The starting design was a 64-residue minibinder modelled against an ASCH domain-containing protein from Bacillota. All structures and binding effects described here came from computational prediction, not from measurement.

Target sequence: MEFFFVFQNRTFDREQQGGYLWAPDGCRAHWQKMRSVTCGDIIFHSYQRKIVAISIAKTDCYTARRPTELAIEQLWDDQGLRVDCDYYLLPSTLDTHGIMSDLLKLQPKKYAPFNKSGKGNRGYLFDCSASMASFLLNALIQSDSNREVIQHFQKILLNL

Starting design: MMTPKERAEEILRSTREFAAKVRRRMAKEDPNSPSVRRKRSDLHFLSLLAEFAARRVRREERKQ

The binder sat on the target with two helices. The first ran along the target's C-terminal helix, where binder I11 packed against I156, N159 and L160, and binder F18 against E148, V149 and H152. Polar links flanked these: binder R7 hydrogen-bonded to the backbone of target N159, binder T15 to target H152, and binder R25 formed a salt bridge with target E148.

The second helix bridged that target helix and the neighboring strands. Binder F45 lay among target I56, Y88, V149 and F153, and binder L49 against target F153 and I156. Binder D42 hydrogen-bonded to target Y88 and touched V149, while binder R38 and L48 rested on target P91 and D86, respectively. Each candidate carried one edit to the binder and was compared with the best design so far, initially this one.

## Candidate 1: F45->Y

F45->Y, in the second helix, was predicted to diminish binding sharply. The phenylalanine had occupied a largely hydrophobic pocket formed by target I56, Y88, V149 and F153, and the tyrosine variant could not be placed reliably on the target. Tyrosine keeps the ring but adds a hydroxyl, which may have lacked room or a hydrogen-bonding partner there.

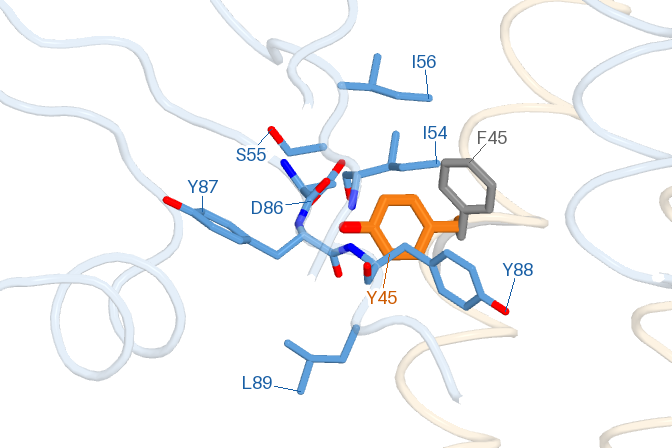
F45->Y laid onto the earlier pose near target I56, D86 and Y88, with the old side chain gray, the new one orange and target residues blue. In every panel, a dashed line is a polar contact in that particular model; the text goes by what most predictions agree on, which may be fewer bonds.

## Candidate 2: F45->I

A large predicted loss of binding followed F45->I, and the binder's position became uncertain. Isoleucine is hydrophobic, but it is smaller than phenylalanine and branches close to the backbone. It probably could not span the pocket between target Y88 and F153 as the ring had.

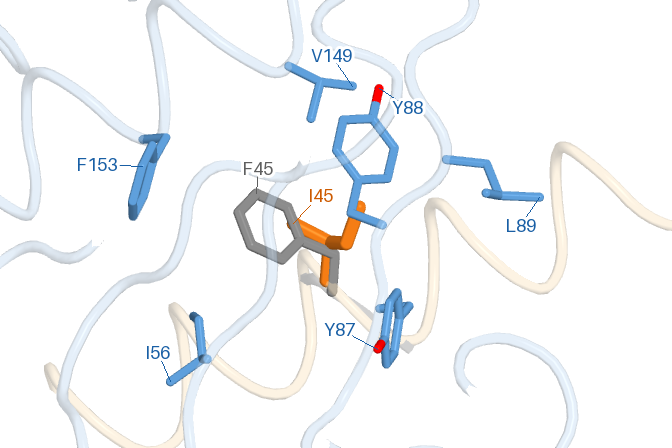
F45->I laid onto the earlier pose near target I56, Y88, V149 and F153.

## Candidate 3: F18->S

In the first helix, F18->S was predicted to diminish binding. The ring had covered target E148, V149 and H152, and no dependable pose emerged with serine. So small and polar a side chain would be expected to leave that face of the target helix exposed.

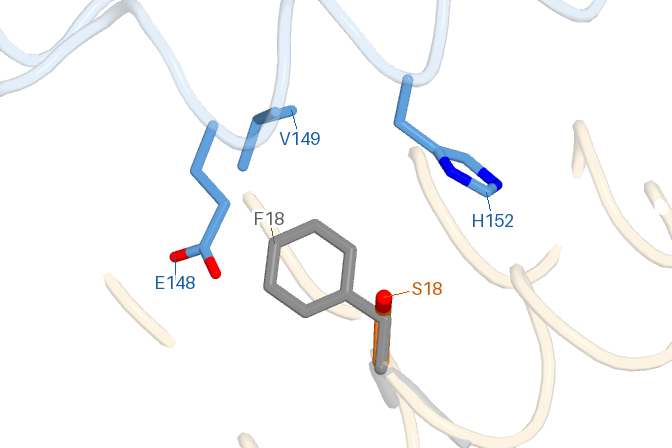
F18->S laid onto the earlier pose near target E148, V149 and H152.

## Candidate 4: F45->L

With F45->L, predicted binding fell steeply, again without a trustworthy pose. Leucine suits a helix better than isoleucine, yet it did not replace the ring against target I56, Y88, V149 and F153 either. The pocket appeared to need phenylalanine's size and flat shape as well as its hydrophobicity.

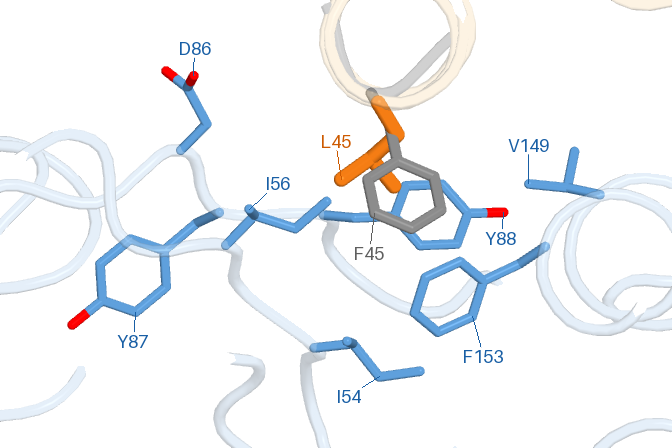
F45->L laid onto the earlier pose near target I56, Y88, V149 and F153.

## Candidate 5: F52->Q

F52->Q, farther along the second helix, was predicted to diminish binding greatly. F52 had made no consistent contact with the target in the starting design, and the variant's placement was unreliable, so the contacts did not explain the loss. The ring may have contributed a transient contact or supported the binder's own fold.

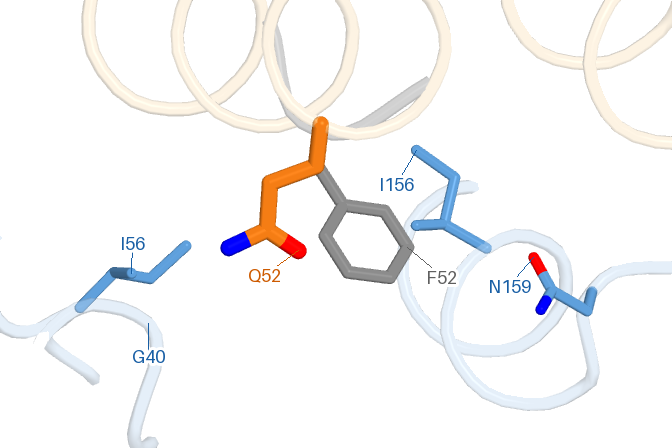
F52->Q laid onto the earlier pose near target G40, I56, I156 and N159.

## Candidate 6: D42->N

The edit D42->N was predicted to diminish binding by a wide margin. The aspartate had hydrogen-bonded to target Y88 and packed against V149, whereas the asparagine variant had no well-defined position. The two side chains are similar in size, which suggested that the carboxylate mattered, perhaps as a stronger hydrogen-bond acceptor than the neutral amide.

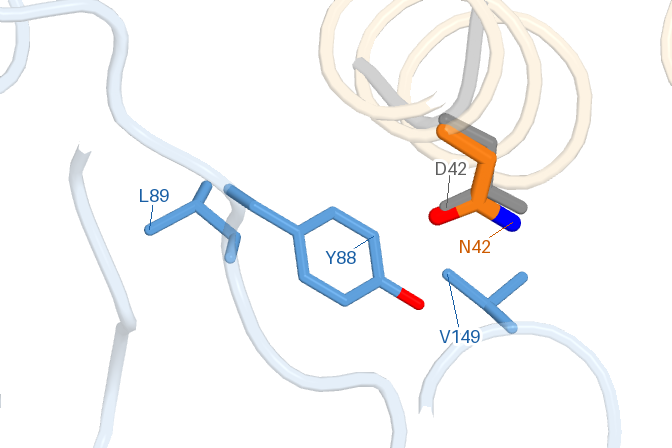
D42->N laid onto the earlier pose near target Y88, L89 and V149.

## Candidate 7: E61->A

Near the binder's C-terminus, E61->A was predicted to boost binding. Neither residue made a lasting contact with the target, so any effect was presumably indirect. Alanine favors helices and may have steadied the end of the second one. This candidate became the best design so far, and E61->A was carried forward.

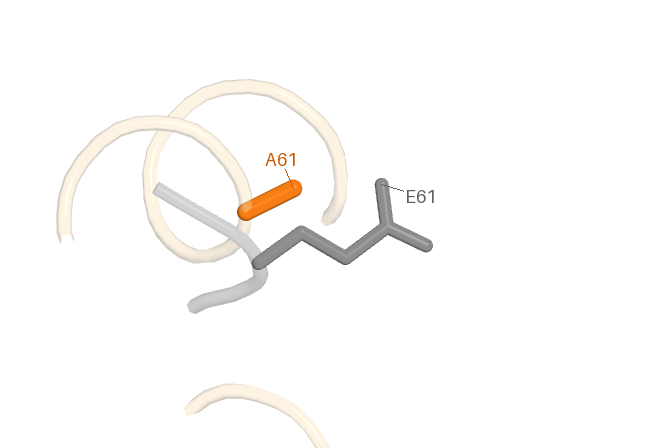
E61->A, with no target residue close enough to be drawn.

## Candidate 8: V57->I

V57->I, one helical turn earlier, was predicted to diminish binding. The edit enlarged a branched hydrophobic side chain by one carbon. Neither valine nor isoleucine touched the target consistently, and the contacts offered no reason for the decline.

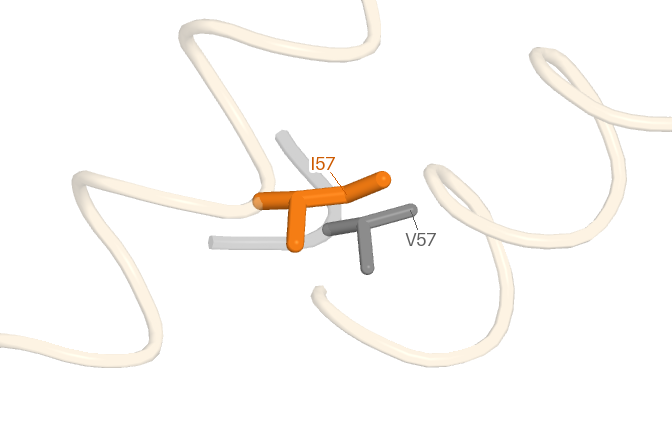
V57->I, with no target residue near enough to appear.

## Candidate 9: D42->S

Predicted binding was greatly diminished by D42->S. The hydrogen bond to target Y88 disappeared, the shorter serine only grazed target V149, and the binder shifted on the target. Both neutral replacements had now fared poorly, consistent with a carboxylate at this position helping to hold the second helix against Y88.

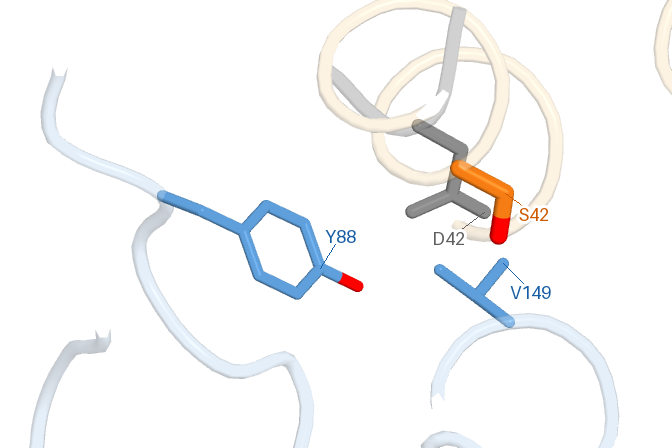
D42->S beside target Y88 and V149.

## Candidate 10: F52->Y

F52->Y was predicted to diminish binding severely. In the best design so far, F52 packed against target G40 and I56, a contact not consistently seen at the start. The tyrosine variant gave no credible pose. Since glutamine had also been unfavorable, this small nonpolar patch probably tolerated polar groups poorly, even on an aromatic ring.

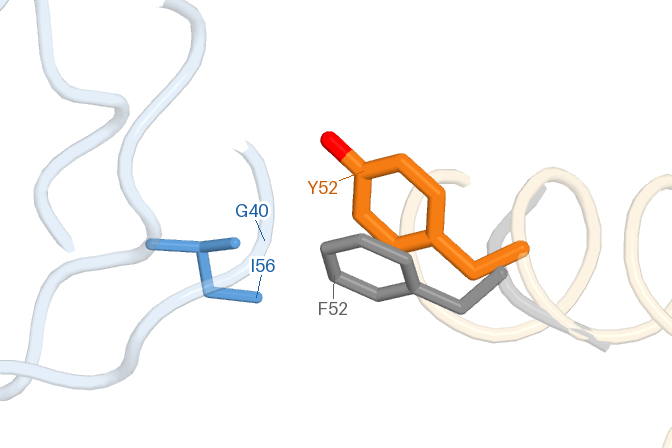
F52->Y laid onto the earlier pose near target G40 and I56.

## Candidate 11: S41->E

In the second helix, S41->E brought a large drop in predicted binding. Serine had only brushed target Y88 and L89, and with glutamate the binder could not be positioned with confidence. The light contact may have reflected a narrow gap, with too little room for a long, charged side chain.

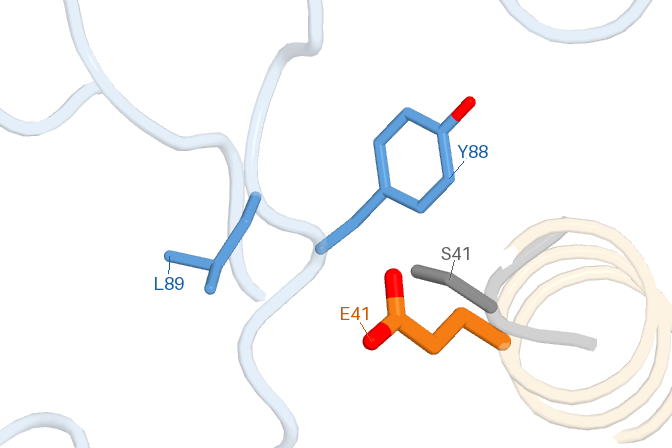
S41->E beside target Y88 and L89.

## Candidate 12: R56->Q

R56->Q was predicted to diminish binding drastically. Binder R56, late in the second helix, had packed against the target's last residue, L160, and hydrogen-bonded to its backbone. Glutamine kept no stable target contact, and the pose moved. The smaller side chain apparently gave up an anchor at this end of the interface without supplying another.

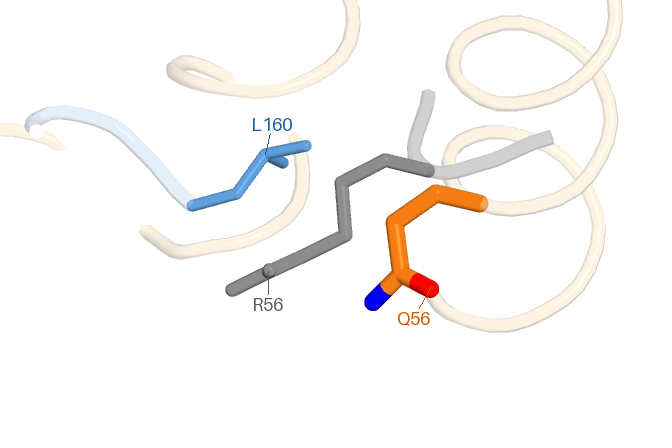
R56->Q beside target L160.

## Candidate 13: L48->E

For L48->E, the prediction was greatly diminished binding. Leucine had packed against target I56 and D86. Glutamate still touched D86, but it lost I56 and brought two negative charges close together. Binder L49 gained a contact with target I56, which evidently did not offset the likely repulsion and the loss of leucine's hydrophobic surface.

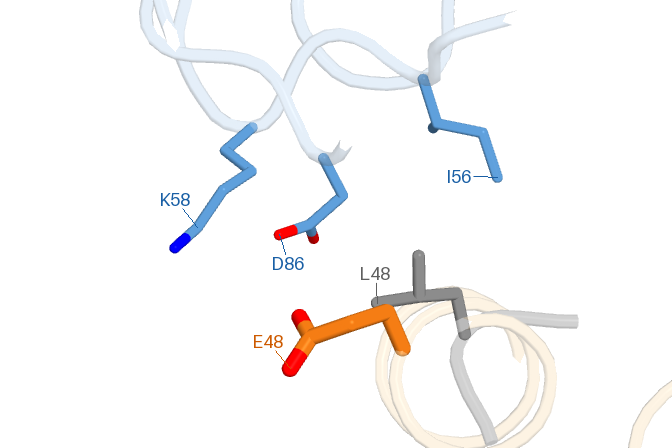
L48->E beside target I56, K58 and D86.

## Candidate 14: R56->Y

R56->Y was predicted to boost binding greatly. The arginine's contacts with target L160 gave way to tyrosine packing against target M1. Methionine pairs well with aromatic rings, so tyrosine may have supplied the alternative anchor that glutamine had not.

Contacts also changed elsewhere. Binder H44 gained a hydrogen bond to target D86, binder D42 packed against target Y88, and binder R7 recovered its hydrogen bond to the backbone of target N159. Meanwhile, binder I11 lost target L160, binder F18 lost target V149, and binder K21 lost a salt bridge with target E148. The gain could therefore have reflected this wider adjustment as well as the new ring contact. The candidate, carrying E61->A + R56->Y, became the best design so far.

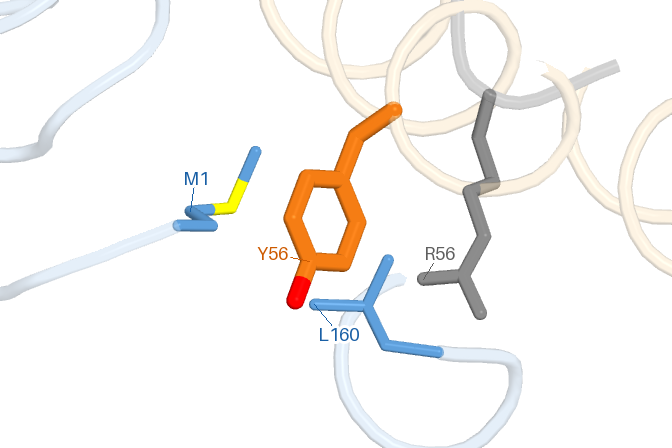
R56->Y near target M1 and L160, with the old binder laid onto the new pose.

## Candidate 15: S41->I

S41->I was predicted to diminish binding heavily. Serine had made only glancing contact with target Y88, and the isoleucine variant's pose was uncertain. A hydrophobic replacement thus fared poorly, as the charged one had. Both were larger than serine, making crowding a plausible shared cause.

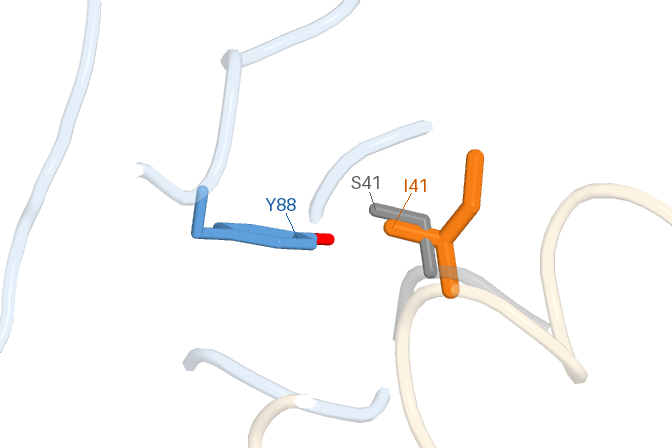
S41->I beside target Y88.

## Candidate 16: F45->Y

Made now on the design carrying E61->A + R56->Y, F45->Y was once more predicted to diminish binding sharply. F45 here packed against target I54, I56, Y88 and F153, and tyrosine again yielded no reliable pose. The pocket's apparent intolerance of a hydroxyl had persisted despite the changes elsewhere.

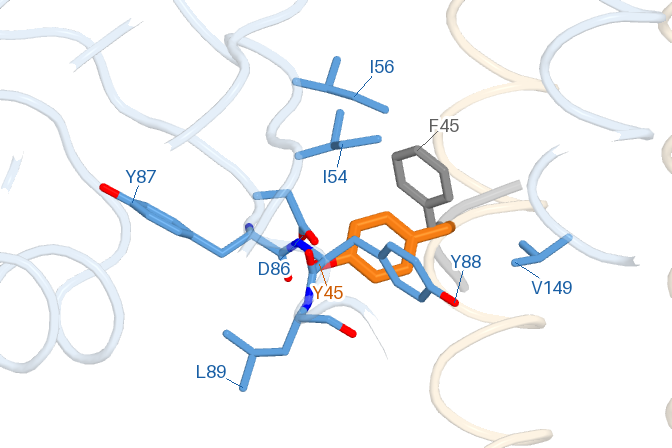
F45->Y laid onto the earlier pose near target I54, I56, D86 and Y88.

## The final design and the target's preferences

The best design overall was candidate 14, which differed from the start by R56->Y + E61->A. It was predicted to bind far better than the starting design, and its interface was modelled with confidence.

Final design: MMTPKERAEEILRSTREFAAKVRRRMAKEDPNSPSVRRKRSDLHFLSLLAEFAARYVRREARKQ

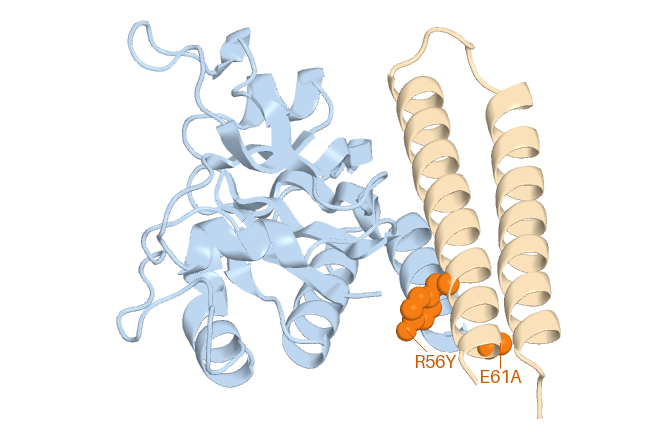
The whole final complex, with the target pale blue, the binder pale orange and the side chains changed by R56->Y + E61->A as orange spheres.

The predictions favored a hydrophobic core carried by the binder's second helix. It called for phenylalanine at binder position 45, against target I54, I56, Y88 and F153, and at position 52, against target C39, G40 and I56. Binder L46, L48 and L49 filled in around these rings. Beyond the core, tyrosine was preferred at binder position 56, against target M1, and alanine at position 61, away from the target. On the first helix, the bulky F18 was favored over serine against target E148 and H152.

Among the surrounding polar contacts, the predictions favored aspartate at binder position 42, bonded to target Y88, with a small serine beside it at 41. Binder R7, T15, R25, R38 and H44 also made polar links, to target N159, H152, E148, L89 and D86 respectively, although no candidate tested them.

The changes to avoid, according to the predictions, were a hydroxyl on either core phenylalanine, smaller side chains at binder positions 18, 45 and 52, added bulk at 41 or 57, glutamine at 56, loss of the carboxylate at 42, and a negative charge at 48 facing target D86.